Mutating a nanobody against a DUF4351 protein

The target is a DUF4351 domain-containing protein from Nostocaceae, possibly a single domain of it: MKEEGREQGQIGEAINLTIRLLTRKFGDIGEEKRSLICGLLLSVVQDLSEALLDFNNVHDLQVWLNNVKS

The starting nanobody, numbered sequentially along its chain, is: QVQLQESGGGLVQAGGSLRLSCAASGSPVSRNYVGWYRQAPGKEREFVATILRRGTTIYADSVKGRFTISRDNAKNTVYLQMNSLKPEDTAVYYCAVLRTGPVGTVDNVAYWGQGTQVTVSS

This is the structural model for those sequences.
């Protein structure tokens, strides 16, 4: 259905942008964290993209990912 | 600019449940990061739960599986459903608006409510 295909494309774009921002901020975040981010729902990735503005280090990302309920 | 009013606190026996409410005015809860913090006697205020703008929920480890945060955008209200309450959950519970997503500190809080007392008896 059209909305499902659009959502899949939006998820892919949101994931890619979020990983690029995290990589620019902290350098390589590692495969484990990339894999976790790739499994997030669109709305959760969009919330992550805002939350990362307040991360001070990669540990903050790990804590955020551990505590999220999607 | 944002006003927060908590309600629903009280005395409850261990194993019981309470639902806290946080009615907001001045800004929609759906456009904000709204959360709950608590302060037990002699302890620092600690993070409990938050709901982010797009609905992502985040919980402290100590309450995962027992507490559920939710919101009703039509009533501009955020709820904290607290189940399986323990005496160590005894605290003043504060509703808060955070400046950004939570990182587990009080320094990210933009606005505090007045607090509501929750007392869990053994």
């Amino acid at each position: 259905m059209k909305e499902e295909g659009r959502e899949q494309g939006q998820i892919g774009e949101a994931i890619n942008l979020t990983i690029r921002l995290l990589t620019r901020k902290f350098g390589d975040i590692g495969e484990e964290k990339r894999s976790l981010i790739c499994g997030l729902l669109l709305s959760v990735v969009q919330d992550l993209s805002e939350a990362l503005l307040d991360f001070n280090n990669v540990h903050d990302l790990q804590v955020w990912l551990n505590n999220v309920k999607s | 600019q944002v006003q927060l009013q908590e309600s629903g606190g009280g005395l409850v026996q261990a194993g019981g449940s309470l639902r806290l409410s946080c009615a907001a005015s001045g800004s929609p809860v759906s456009r904000n990061y709204v959360g709950w913090y608590r302060q037990a006697p002699g302890k620092e205020r600690e993070f409990v739960a938050t709901i982010l703008r797009r609905g992502t929920t985040i919980y402290a480890d100590s309450v995962k599986g027992r507490f559920t945060i939710s919101r009703d955008n039509a009533k501009n209200t955020v709820y904290l459903q607290m189940n399986s309450l323990k005496p160590e959950d005894t605290a003043v519970y504060y509703c808060a608006v955070l400046r950004t997503g939570p990182v587990g500190t009080v320094d990210n809080v933009a606005y505090w409510g007045q607090g509501t007392q929750v007392t869990v008896s053994s």

Every structure here is predicted, and every binding outcome is computed from those structures rather than measured.

Should we worry that R54T, in the binder's CDR2 loop, might wreck binding? Yes, binding is predicted to worsen. The arginine lies against the target's Q46 and D47, hydrogen-bonds to D47 through its backbone, and forms a salt bridge with E50. With threonine, no reliable pose emerges. A short side chain probably cannot cover this stretch of helix, so arginine stays.

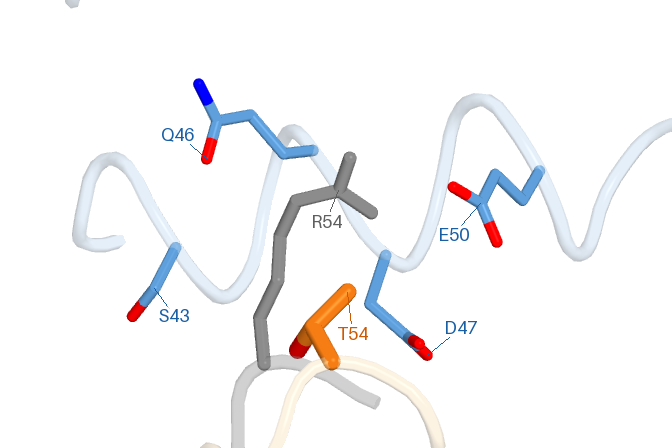
R54T is shown near the target's S43, Q46, D47 and E50, with the old side chain gray, the new one orange and target residues blue. Only one of the repeated predictions is pictured each time, with dashes for its possible hydrogen bonds; the description keeps to bonds found in a majority of the models.

How does T57V, also in CDR2, affect how favorable binding is? It is essentially unaffected in the prediction. Threonine only grazes the target's V68 and K69, and the similarly shaped valine grazes V68. The binder's P102 picks up contact with target F55, to no clear benefit. The hydroxyl seems dispensable, but the mutation is not kept.

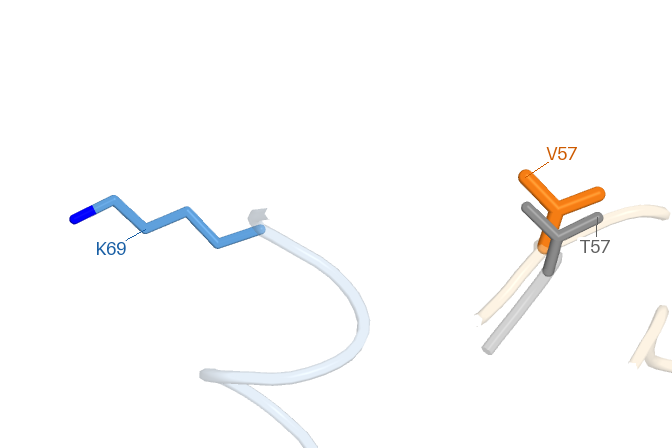
T57V is shown with the target's K69.

How does P102A, in CDR3, alter the interaction with the target? The modelled interaction is enhanced. Proline hardly reaches the target's W64, whereas alanine rests against its D54 and F55. The backbone of binder G101 gains a hydrogen bond to target W64, and binder Y59 pairs backbones with target N67. Removing proline's rigid ring may let the loop settle onto the surface. This mutant becomes the best design so far.

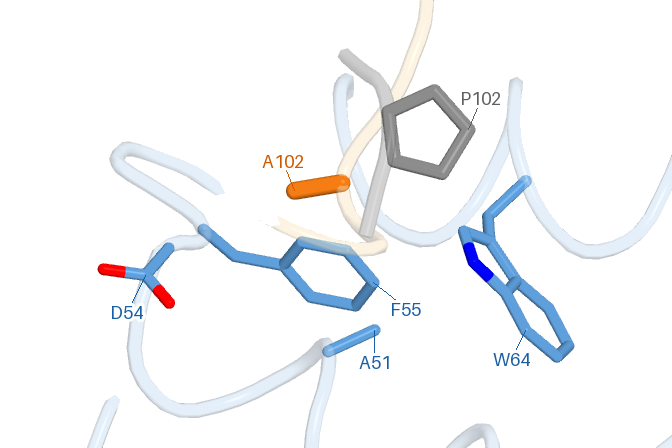
P102A is shown with the target's A51, D54, F55 and W64.

What does T57G do to binding? It impairs predicted binding. The binder's T57 now makes a backbone-to-backbone hydrogen bond with target K69, and glycine keeps it. The losses come in CDR3, where G101 gives up its bond to target W64 and A102 leaves target F55. Since valine was tolerated, a branched side chain may steady the binder in a way flexible glycine cannot. We keep threonine.

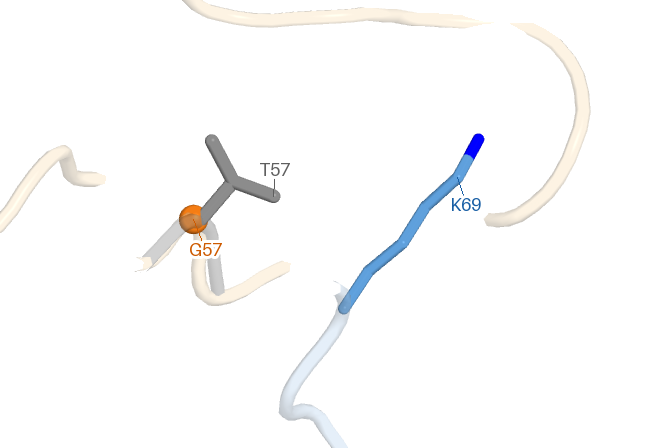
T57G is shown with the target's K69.

What change in predicted affinity follows I58V, in CDR2? Predicted affinity falls. Isoleucine sits against the target's W64, N67 and V68, a largely hydrophobic patch. Valine is just one carbon smaller, yet the mutant cannot be placed on the target with confidence. That suggests the patch needs isoleucine's full reach, and I58 remains.

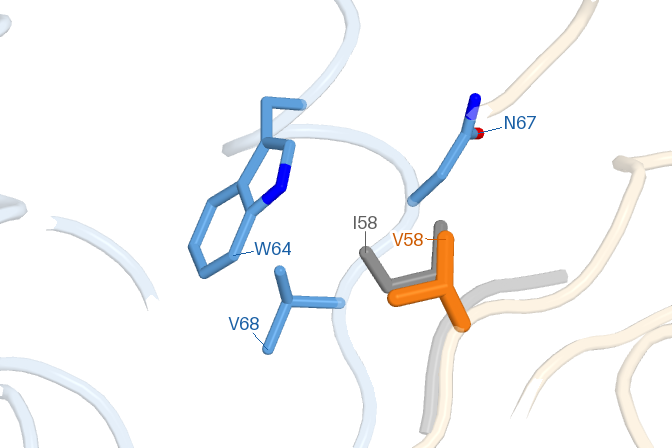
I58V is shown with the target's W64, N67 and V68.

True or false: relative to the best design so far, L52H in CDR2 would favor binding? False, it is expected to disfavor binding. Leucine nestles against the target's D47 and W64, while histidine yields no dependable model of the complex. A flat, polar ring is probably a poor substitute for an aliphatic side chain beside that tryptophan, so leucine stays.

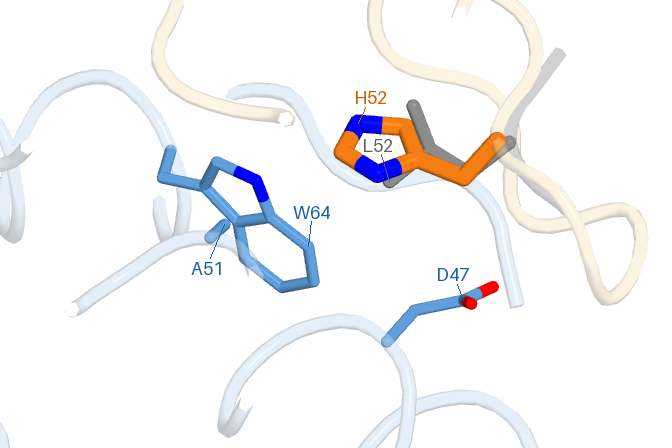
L52H is shown with the target's D47, A51 and W64.

Is there reason to fear that R54Y might wreck binding? No, it is predicted to enhance it greatly. Arginine's salt bridges, here to the target's D47 and E50, disappear. Tyrosine keeps the backbone bond to D47 and the packing on Q46 and D47, and extends to S43. The backbones of binder R53 and G55 now bond to D47 too.

Further along, binder T57 and Y59 lose their backbone bonds to target K69 and N67, and I58 slips off target W64. A broad ring on the helix, with the loop closed around D47, apparently outweighs all these losses. The best design so far is now P102A+R54Y.

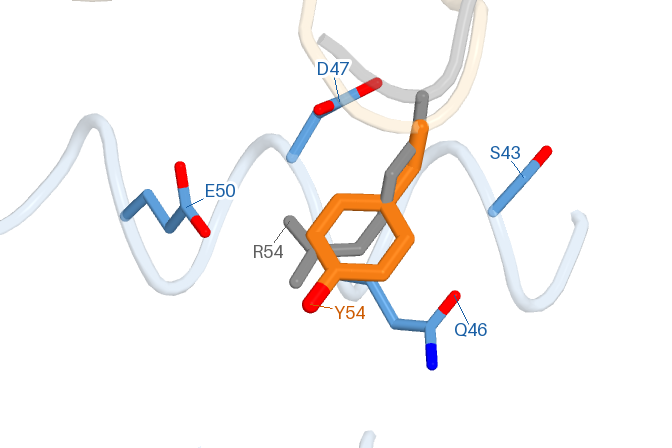
R54Y is shown with the target's S43, Q46, D47 and E50.

Does Y54L make binding more or less favorable? Computed favorability goes down. Leucine retains the target's Q46 and D47 but misses S43, and binder R53 and G55 lose their backbone bonds to D47. Binder T56 and I58 gain contact with target W64, and Y59 bonds to target N67 again, without making up the difference. Hydrophobicity alone seems insufficient, and tyrosine stays.

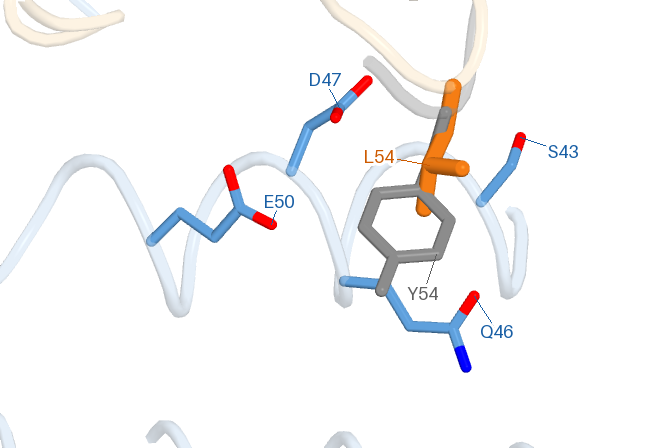
Y54L is shown with the target's S43, Q46, D47 and E50.

In what way does Y54S alter the interaction? The predicted interaction is greatly diminished. Serine touches the target's S43 and V44 and adds a side-chain hydrogen bond to D47, but no longer packs against Q46 or D47. Binder R53, G55 and T56 all lose their backbone bonds to D47, while Y33 and T100 find new contacts around target D47 and E50. Without the ring, the loop appears to shift, and we discard the mutant.

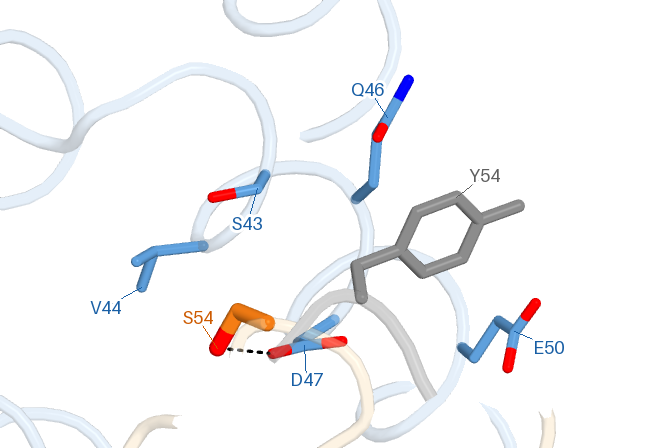
Y54S is shown with the target's S43, V44, Q46, D47 and E50.

What does Y54F do to binding? It leaves predicted binding about the same. Phenylalanine covers the target's S43, Q46 and D47 as tyrosine does, keeps the backbone bond to D47, and also touches E50. The ring, then, seems to matter much more than the hydroxyl. With no clear gain, tyrosine is retained.

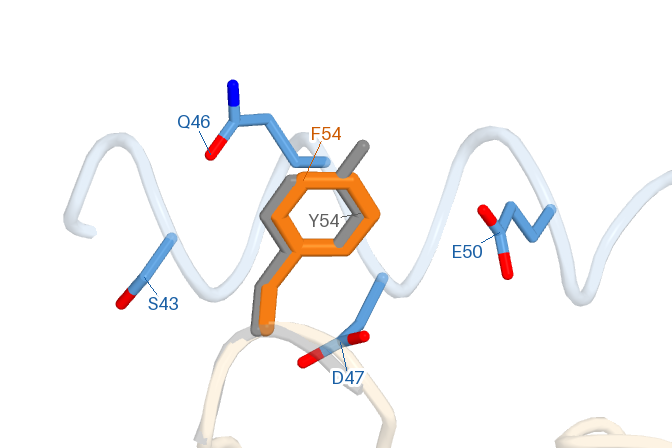
Y54F is shown with the target's S43, Q46, D47 and E50.

Which way does predicted affinity move with L52G? It falls sharply. Glycine removes the whole side chain that lay against the target's D47 and W64, and no trustworthy pose remains. The likely cost is a gap in the interface and a looser CDR2, so the mutation is dropped.

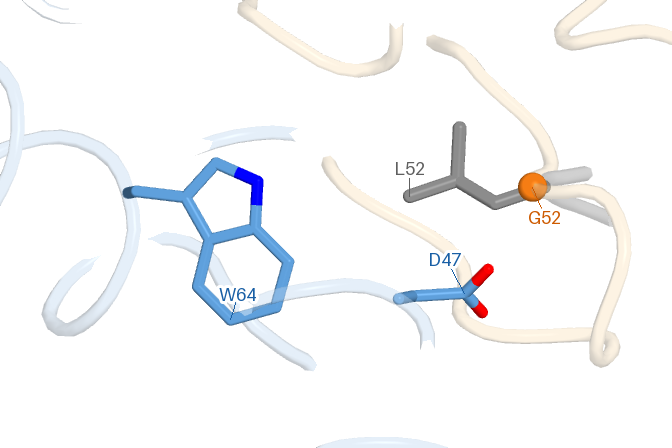
L52G is shown with the target's D47 and W64.

True or false: G55V, in CDR2, would favor binding? False, it is predicted to disfavor binding strongly. The binder's glycine hydrogen-bonds to target D47 through its backbone, whereas valine loses that bond and only brushes D47. Glycine can adopt backbone angles that branched residues resist, and this turn may depend on them. Glycine stays.

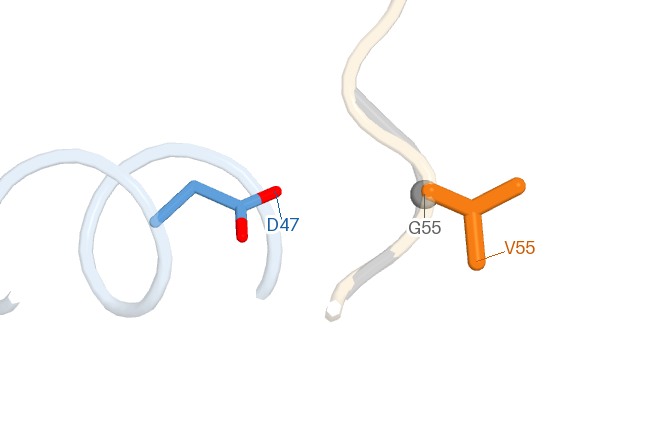
G55V is shown with the target's D47.

Should we worry that G55H might wreck binding? Yes, predicted binding worsens, though less than with valine. Histidine likewise gives up the backbone bond and makes only glancing contact with target D47. When such different side chains lose the same bond, the likeliest lesson is that the turn favors having none. We again keep glycine.

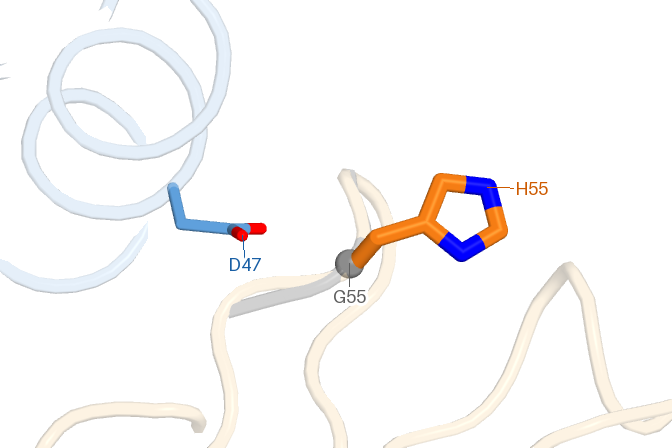
G55H is shown with the target's D47.

How does Y54H affect the favorability of binding? It goes down in the prediction. Histidine preserves tyrosine's packing on the target's S43, Q46 and D47 and its backbone bond, and even adds a side-chain hydrogen bond to D47. The contacts do not explain the decline. Perhaps a smaller, more polar ring gains less from burial, and tyrosine remains.

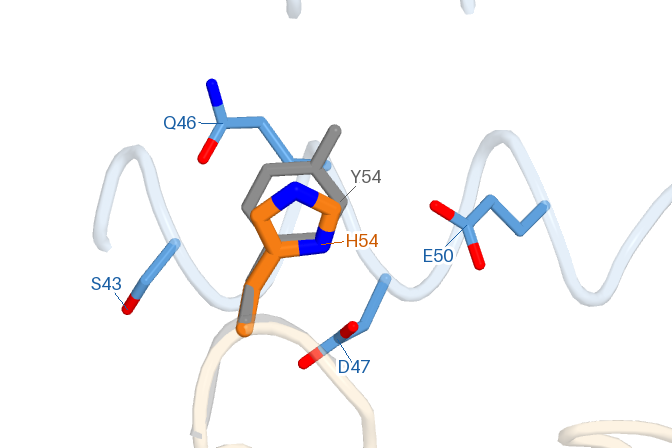
Y54H is shown with the target's S43, Q46, D47 and E50.

How does T100N, in CDR3, alter the interaction? It leaves the modelled interaction much as it was. Asparagine leans on the target's D54 just as threonine does, and binder A102 gains contact with D54 as well. Either small polar residue seems to suit this acidic neighbor, and threonine is carried forward.

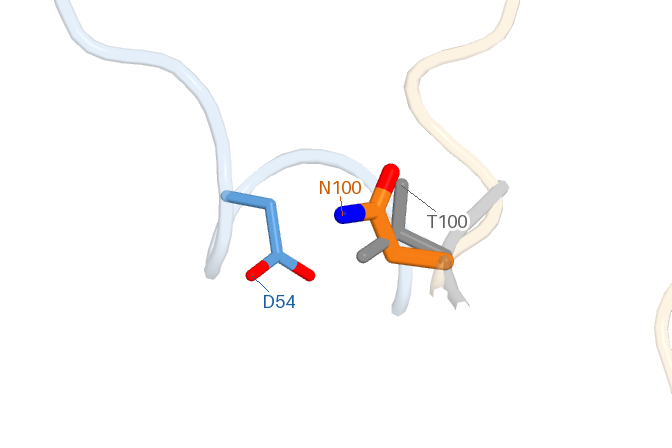
T100N is shown with the target's D54.

What does L52Y do to binding? It impairs predicted binding. Tyrosine keeps leucine's contacts with the target's D47 and W64 and adds a hydrogen bond to W64. CDR3 rearranges: G101 bonds to target D54 and V103 meets target V63 and W64, while A102 leaves target F55. These contacts give no clear reason for the decline, though the larger ring may displace the loop. Leucine stays, having outperformed smaller, larger and more polar replacements.

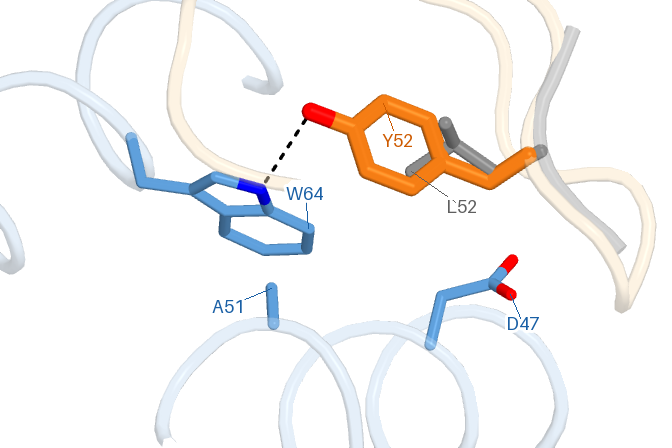
L52Y is shown with the target's D47, A51 and W64.

What happens to predicted affinity with G104F, in CDR3? It rises. Glycine has no lasting contact with the target, but phenylalanine packs against its W64. Binder A102 also settles against target A51 and D54, while T56 loses touch with target V68. Covering the tryptophan with another aromatic ring plausibly buries more nonpolar surface and anchors the loop. The best design so far becomes P102A+R54Y+G104F.

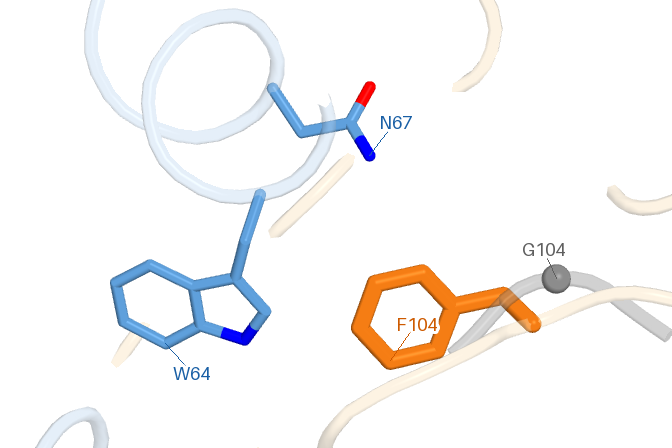
G104F is shown with the target's W64 and N67.

True or false: T100P would favor binding? False, it is expected to disfavor binding heavily. Threonine rests on the target's D54, which proline scarcely touches. Binder G101 loses its bond to target W64, and A102 leaves target A51 and D54. Added packing of binder R53 on target E50 and T56 on target V68 does not compensate. Since asparagine was tolerated, proline's constrained backbone is the likely culprit, and threonine stays.

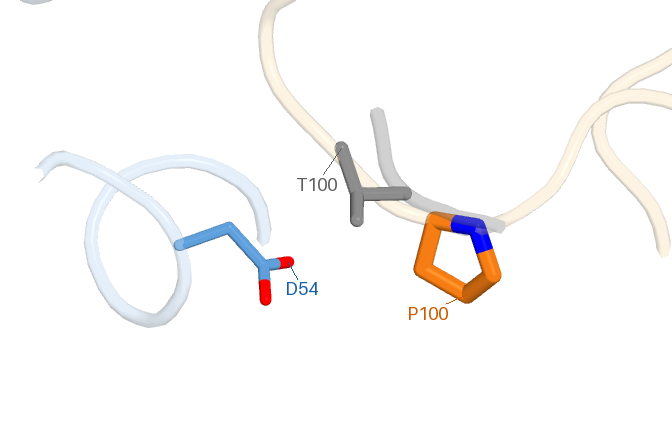
T100P is shown with the target's D54.

Need we fear that G101H, in CDR3, might wreck binding? Yes, binding is predicted to weaken. Histidine keeps glycine's backbone bond to the target's W64 and adds packing on E50 and A51. However, binder Y33 loses its hydrogen bond to target E50, and G55 its backbone bond to target D47. The added bulk seems to crowd out better interactions, so glycine stays.

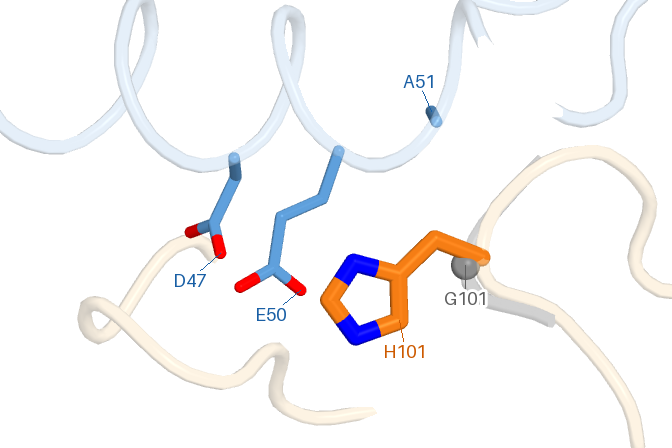
G101H is shown with the target's D47, E50 and A51.

The best design overall is P102A+R54Y+G104F, with a confidently modelled interface and far better predicted binding than the start. Its sequence is: QVQLQESGGGLVQAGGSLRLSCAASGSPVSRNYVGWYRQAPGKEREFVATILRYGTTIYADSVKGRFTISRDNAKNTVYLQMNSLKPEDTAVYYCAVLRTGAVFTVDNVAYWGQGTQVTVSS

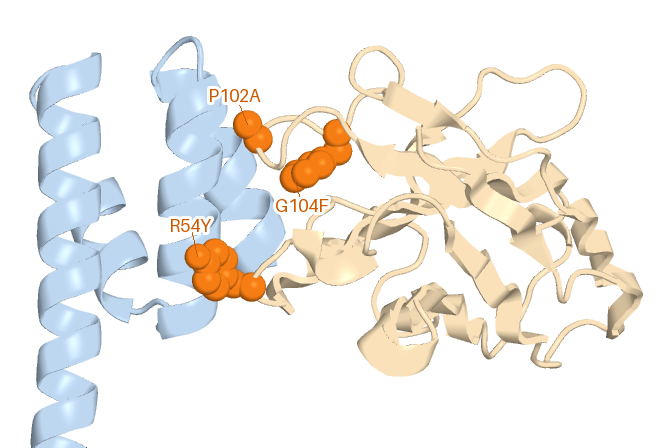
The whole final complex is shown with the target pale blue, the binder pale orange and the side chains that differ from the start as orange spheres.

So what does this target want from a binder? The predictions favor a CDR2 turn wrapped around the target's D47, with backbone hydrogen bonds from binder R53, Y54, G55 and T56. They favor tyrosine or phenylalanine at binder position 54 to cover target S43, Q46, D47 and E50, and glycine at 55. Binder Y33 and R53 supply a hydrogen bond and a salt bridge to target E50, and framework K64 bonds to target S70, though none of these was mutated.

Around the target's W64 and V68, the predictions favor well-fitted hydrophobic side chains: binder L52 and F104 on W64, and I58 on N67 and V68. In CDR3 they favor a small polar residue at 100, glycine at 101 to bond with target W64 without crowding, and alanine at 102 against target A51, D54 and F55.

They disfavor proline at binder positions 100 and 102, bulk at 55 and 101, glycine at 52 and 57, rings at 52, a shorter side chain at 58, and small, aliphatic or histidine residues at 54. An extra hydrogen bond is no guarantee either, since Y54S, Y54H and L52Y each add one and are all predicted to bind less well.